# Reading the interface of a minibinder for ureidoglycolate hydrolase

The target, ureidoglycolate hydrolase from Mortierellaceae: MTTSTTELRTITPVDITNENFKEWGQVVRLPDADPNAVQVNQGTAQKFSHLAEFINLRPAHTDSANPNPTLATAKANIAIFKCYKPVETKTFGIRLLERHSYSSQMFMPMGGDGNGSYVIVTARNKVGEDTPDLDTLQAFRCNNTLGINYKPNVWHHPMIVIEKPVQFMTITYESGAPEDCQEHWFKDDSKVNVSEEGHAAFVQLFD

The starting design, a 75-residue minibinder: GMEKMRALLAKGKALLAEAEGSSLNQEDAFYAEHRAEMFIEVVQFMIRNGESNDPKELAELDAIVADYKKLMARQ

Folding the sequences together gives this model.
Amino acid sequence: MTTSTTELRTITPVDITNENFKEWGQVVRLPDADPNAVQVNQGTAQKFSHLAEFINLRPAHTDSANPNPTLATAKANIAIFKCYKPVETKTFGIRLLERHSYSSQMFMPMGGDGNGSYVIVTARNKVGEDTPDLDTLQAFRCNNTLGINYKPNVWHHPMIVIEKPVQFMTITYESGAPEDCQEHWFKDDSKVNVSEEGHAAFVQLFD
Amino acid sequence: GMEKMRALLAKGKALLAEAEGSSLNQEDAFYAEHRAEMFIEVVQFMIRNGESNDPKELAELDAIVADYKKLMARQ
Repeated sequence: MTTSTTELRTITPVDITNENFKEWGQVVRLPDADPNAVQVNQGTAQKFSHLAEFINLRPAHTDSANPNPTLATAKANIAIFKCYKPVETKTFGIRLLERHSYSSQMFMPMGGDGNGSYVIVTARNKVGEDTPDLDTLQAFRCNNTLGINYKPNVWHHPMIVIEKPVQFMTITYESGAPEDCQEHWFKDDSKVNVSEEGHAAFVQLFD
Repeated sequence: GMEKMRALLAKGKALLAEAEGSSLNQEDAFYAEHRAEMFIEVVQFMIRNGESNDPKELAELDAIVADYKKLMARQ
């Protein structure tokens, strides 16, 4: 059987869970079960710890024993990423993936009311190359009350917000060096078939 | 330098204006905004880490920072 090399996959998001996201990072939410909730502040609050692992793979300061480090130093940065135009199309074309080789990256919605969602897309790195493995593309639907934390080096798409706007607090270790963020635009990859518009795949946003 | 910052800021402004225009579908607007954010983030980094003792360069930097702030306030 011969198929057109221009036929592109449409991937369907699954609802995100700690289990299905564990290869890529952590989900930041109230736990469904509460085996280890700790009452604090004299019984006026509960604390749920260790929901995410923030990782910095760069030096935090210049080592005096090694005055010429090969990697720039990095500091934690808190930013707000405002997504004020929800995407309304039934599908969305994937033109790039990005990754942060030296830092985890958290996205936590600020003020999510539970009546909106966002979609994230991930991929593994291709063995022996520095590019995304499209055969491993996955998509996750995330309620706007939960956040996520990407591990370092995970290929992912920019946040795709649907239904309602979302403001994300983000936490990332930054050096300012170009290597803080790698982008892979599929139209520039001779090994990938793309649509006329540069799509490598589509993600379904609505039924 | 300063010339690079001006060029990147101009690219960011143009892409944001294009994304707001009615001629782009929603996906094209999404990616235009993403590219604009990339250019603007480089400008922000260069502003934060710019160093100069030259009064002319400092005056040019002040103008670039003013343009950057105007663009961010529009958002």

The binder meets the target mainly through helix 2. The site on the target combines strands and loops, with hydrophobic F92, L96 and W185 among charged residues such as R95 and E183, and extends to the loop around G176. All structures and outcomes here come from computation, and none has been measured. Each variant edits the best design so far, and edit names always refer to the binder.

## 1. E27A and R35A

In helix 2, binder E27 forms a salt bridge with target R95, hydrogen-bonds to H199 and the G93 backbone, and rests against F92. Binder R35 lies against target W185, near the positive K187. What happens when both become alanine?

Prediction: Binding is much weaker, and the variant has no reliable pose. Alanine removes both reach and charge, which probably explains the loss, though the share of each edit is unknown.

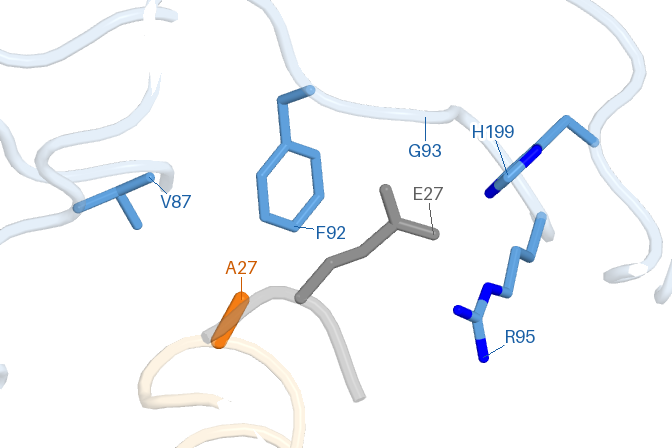
E27A overlaid on the earlier pose near target F92, G93, R95 and H199, with the old side chain gray, the new one orange and target residues blue. Throughout, dashed lines are the polar contacts of just the one model drawn; the text counts only contacts that most of the models share.

## 2. R35K and E41Y

Binder R35 touches target W185 close to K187, while E41, farther along helix 2, has no lasting partner. How do lysine at 35 and tyrosine at 41 fare?

Prediction: Binding is stronger, and both edits carry forward. Binder K35 keeps the W185 contact without the close approach to K187. The tyrosine meets target G176, P178 and D180, hydrogen-bonding to the last. Reduced repulsion, added contact or both may account for the gain.

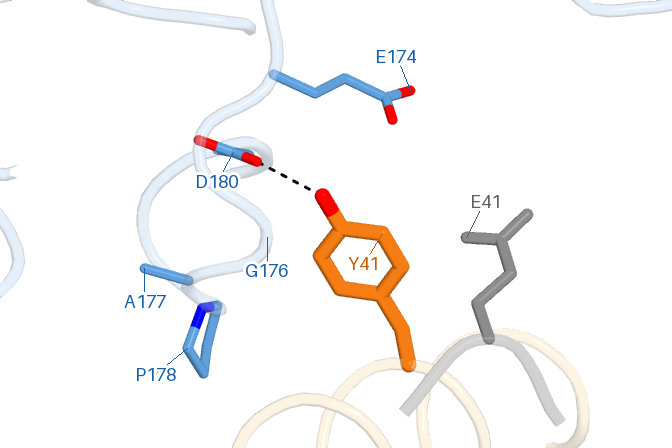
E41Y with target G176, P178 and D180.

## 3. E27W

Binder E27 still engages target F92, G93, R95 and H199. What does a large aromatic side chain do here?

Prediction: This single edit makes binding far weaker and leaves the binder's placement uncertain. Tryptophan cannot form the salt bridge, and its bulk probably fits poorly among glutamate's hydrogen-bond partners.

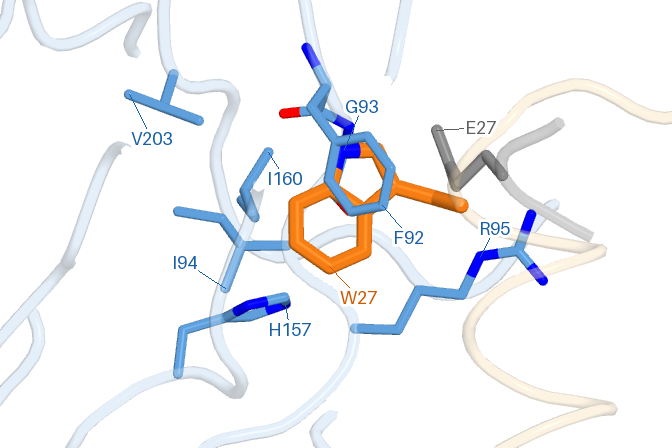
E27W overlaid on the earlier pose, with target F92, G93, R95 and H157.

## 4. Q26I and K35F

Early in helix 2, binder Q26 hydrogen-bonds to the target backbone at P86 and E88 and touches V87. Binder K35 rests on target W185. What if both become hydrophobic?

Prediction: Much weaker binding results, with no dependable pose. Isoleucine's side chain cannot make glutamine's hydrogen bonds, and a rigid phenyl ring may fit less readily than flexible lysine. Either edit could be responsible.

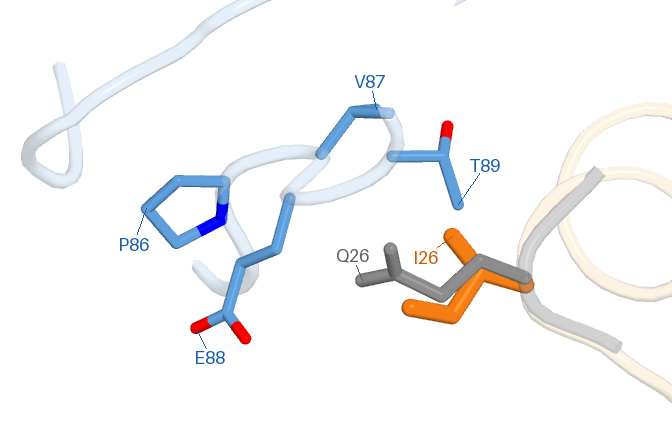
Q26I beside target P86, V87, E88 and T89.

## 5. Y31I and K35A

Binder Y31, in helix 2, nestles among target F92, R95, L96 and W185, with hydrogen bonds to H157 and the backbone of G93 and R95. Binder K35 also touches W185. How do isoleucine and alanine compare?

Prediction: The pair binds far more weakly, and its contacts cannot be assigned. Losing tyrosine's ring and hydroxyl is a plausible cause, although shortening position 35 may contribute.

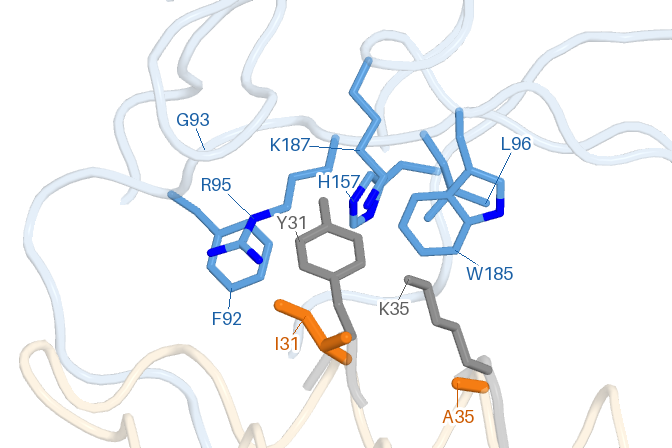
Y31I and K35A overlaid on the earlier pose, with target F92, L96, H157 and W185.

## 6. R48T and Q75F

Binder R48, late in helix 2, hydrogen-bonds to the backbone of target G176. The binder's last residue, Q75, grazes target K85. What follows from threonine and phenylalanine here?

Prediction: Binding is about the same, and neither edit is kept. Binder T48 has no persistent contact, while F75 makes a backbone hydrogen bond with target K85. These positions may matter little, or the changes may offset each other.

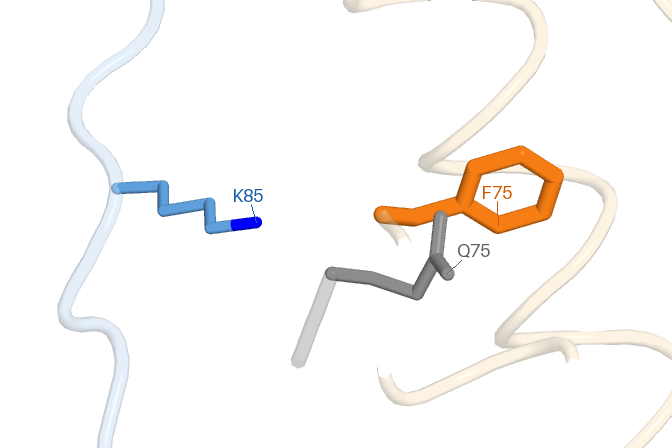
Q75F with target K85.

## 7. E27Y and R74D

Binder E27 pairs with target R95 and hydrogen-bonds to G93 and H199. In helix 3, binder R74 only brushes target K85. What do tyrosine at 27 and aspartate at 74 bring?

Prediction: Binding becomes much weaker, and no clear pose emerges. Tyrosine can hydrogen-bond but lacks glutamate's charge and shape. Given variant 3, E27Y is the likelier cause, though R74D is not tested alone.

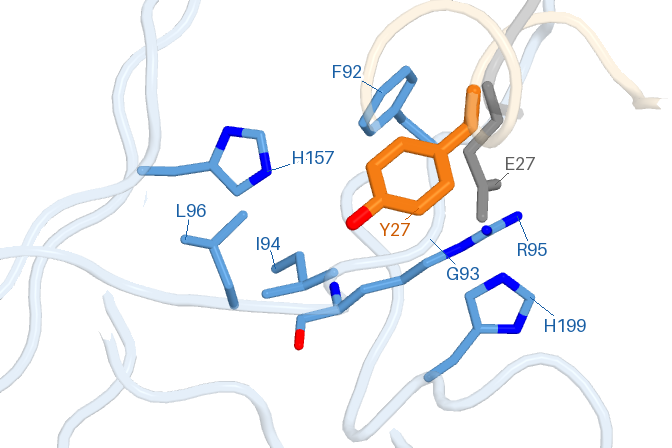
E27Y overlaid on the earlier pose, with target F92, G93, R95 and H199.

## 8. Y31Q and Y41S

Binder Y31 sits by target F92, L96 and H157, and binder Y41 by target G176, P178 and D180. What if both tyrosines give way to smaller polar residues?

Prediction: The variant is a far weaker binder, without a trustworthy pose. Glutamine and serine can still hydrogen-bond, so the loss may reflect the reach or flat surface of one or both rings.

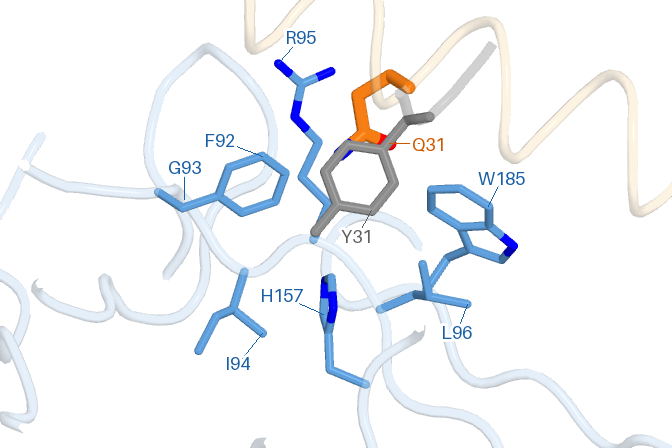
Y31Q overlaid on the earlier pose, with target F92, R95, L96 and H157.

## 9. Y31L

Binder Y31 contacts hydrophobic target residues F92, L96 and W185 alongside its hydrogen-bond partners. How does leucine fare as the only edit?

Prediction: Binding is much weaker, and the binder cannot be placed reliably. This isolates position 31 and suggests that hydrophobicity alone is insufficient: the site seems to need the ring, the hydroxyl or both.

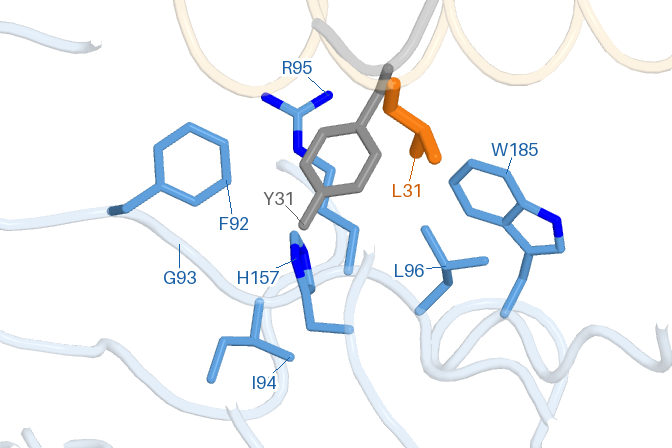
Y31L overlaid on the earlier pose, with target F92, L96, H157 and W185.

## 10. Y41Q and F45A

Binder Y41 touches target G176 and P178 and hydrogen-bonds to D180. One helical turn along, binder F45 covers target G176, A177 and P178. What is the effect of removing both rings?

Prediction: Binding hardly changes, and the best design so far stays. Binder Q41 makes no stable contact, and A45 just skims target G176. The rings appear dispensable here, which cautions against crediting Y41 alone for variant 2.

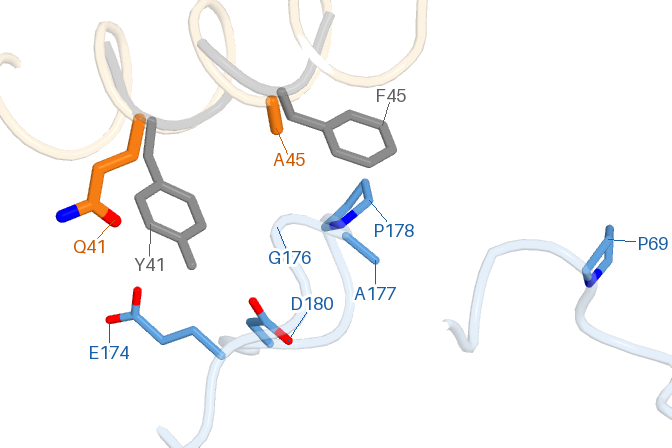
Y41Q and F45A with target G176, A177, P178 and D180.

## 11. D28N

Binder D28, in helix 2, forms a salt bridge with target R95. What happens with asparagine, similar in shape but neutral?

Prediction: Binding is essentially unchanged, and the edit is set aside. Binder N28 hydrogen-bonds to target R95. That may suffice because binder E27 still offers a negative charge next door.

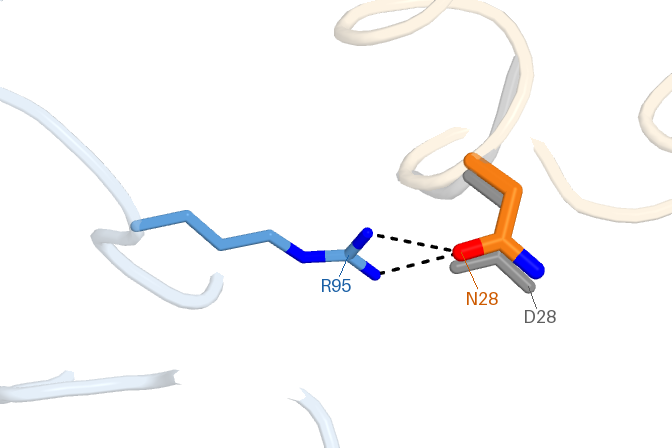
D28N with target R95.

## 12. F45R

Binder F45 lies across target G176, A177 and P178. How does long, positively charged arginine compare?

Prediction: Stronger binding makes this the best design so far. Binder R45 touches target G176 and P178, and binder N49 gains a hydrogen bond to the G176 backbone, while binder Y41 loses its contacts with G176 and D180. The new bond may help, as may a positive charge near acidic target E174 and D180, although R45 shows no salt bridge.

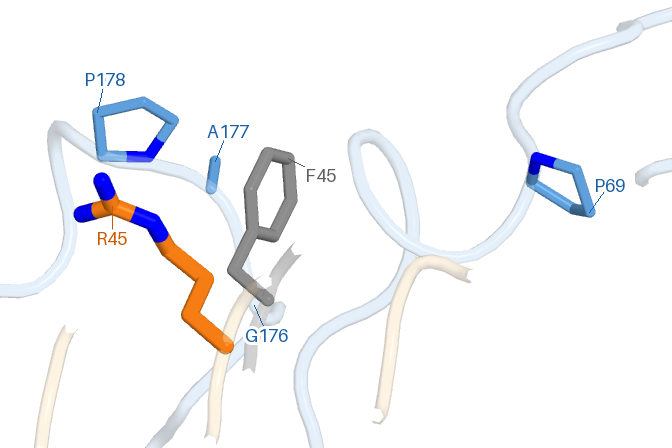
F45R with target P69, G176, A177 and P178.

## 13. Y31W

Binder Y31 fits against target F92, L96 and W185 and hydrogen-bonds to G93, R95 and H157. What about another aromatic residue that can donate a hydrogen bond?

Prediction: Tryptophan gives far weaker binding and no convincing pose. Its larger ring and differently placed donor probably cannot reproduce tyrosine's fit.

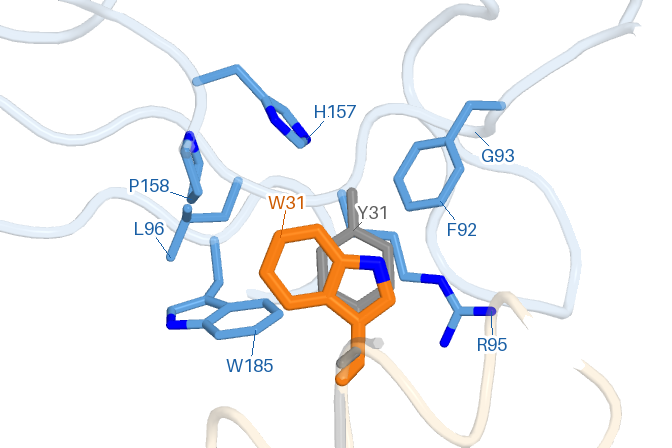
Y31W among target F92, R95, L96, H157 and W185.

## 14. H34E and K35R

Midway along helix 2, binder H34 touches target L96 and W185 and hydrogen-bonds to E183. Binder K35 leans on W185 too. What do glutamate at 34 and a return to arginine at 35 do?

Prediction: Together they make binding stronger, and both are kept. Binder R35 retains the W185 contact and forms a salt bridge with target E183. Binder D67, in helix 3, pairs with target K187, and binder Y41 reaches target C181. Binder E34 touches target P158 but sits near the negative E98 and E183. The new salt bridges may outweigh that repulsion, though neither edit is isolated.

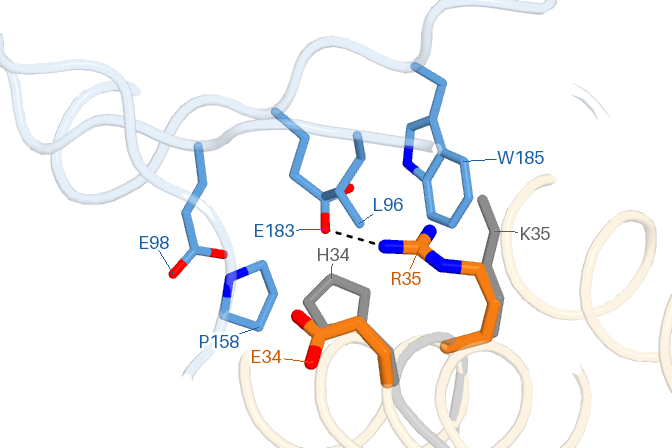
H34E and K35R with target E98, P158, E183 and W185.

## 15. R45M

Binder R45 rests against target G176 and P178. What changes with methionine, also flexible but uncharged?

Prediction: Binding is much weaker, although methionine touches both residues and target A177 as well. Binder R35 loses its salt bridge to target E183 and lies near K187. Binder E20, in helix 1, loses a hydrogen bond to target Y84, and binder Y41 leaves target C181. Arginine may therefore help seat the whole binder, since local packing does not explain the drop.

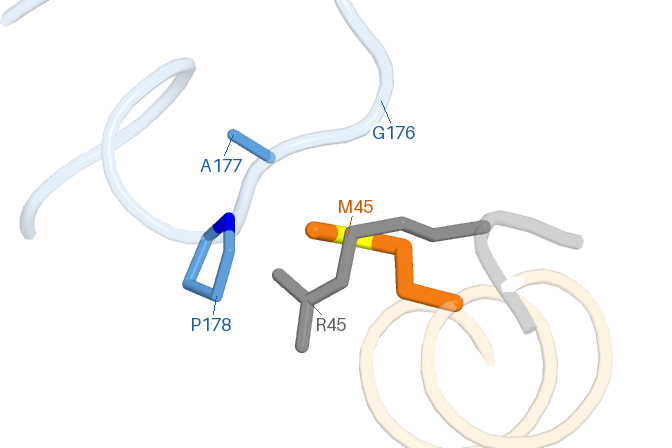
R45M with target G176, A177 and P178.

## 16. E27V and R35L

Binder E27 and R35 form salt bridges with target R95 and E183, respectively, and also touch target F92 and W185. How do hydrophobic valine and leucine perform?

Prediction: Far weaker binding follows, with the pose unresolved. Neither replacement can make a salt bridge, a likely reason for the loss, but their separate effects are unknown.

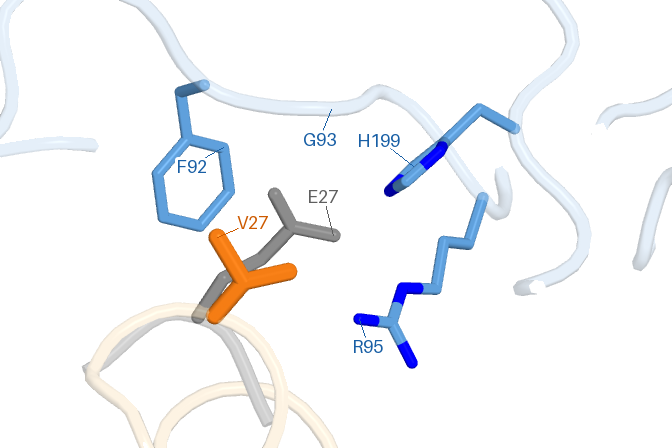
E27V overlaid on the earlier pose, with target F92, G93, R95 and H199.

## What this target wants from a binder

The best design overall is variant 14: GMEKMRALLAKGKALLAEAEGSSLNQEDAFYAEERAEMFIYVVQRMIRNGESNDPKELAELDAIVADYKKLMARQ

It differs from the start by H34E, E41Y and F45R, and its predicted binding is far stronger.

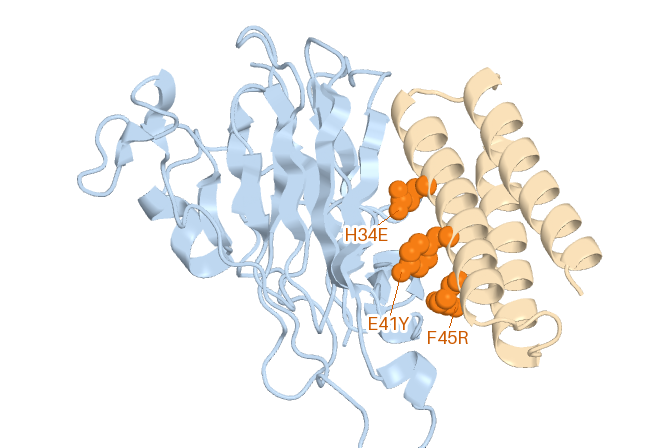
The final complex, with the target pale blue, the binder pale orange and side chains that differ from the start as orange spheres.

The predictions favor a helix anchored by binder E27 and Y31. Glutamate supplies charge and hydrogen bonds around target R95, G93 and H199, while tyrosine combines packing against target F92, L96 and W185 with well-placed hydrogen bonds. Every variant that replaces either has much weaker predicted binding, including those with aromatic substitutes.

Farther along the binder, the predictions favor arginine at 45 over phenylalanine or methionine, and E34 together with R35, which pairs with target E183. Keeping binder Q26 and avoiding hydrophobic residues at 35 is prudent, though that evidence comes only from paired edits. Binder positions 28, 41, 48 and 75 appear more tolerant of the substitutions tried. Above all, the predictions argue against trading the polar side chains at binder positions 27, 31 and 45 for hydrophobic bulk.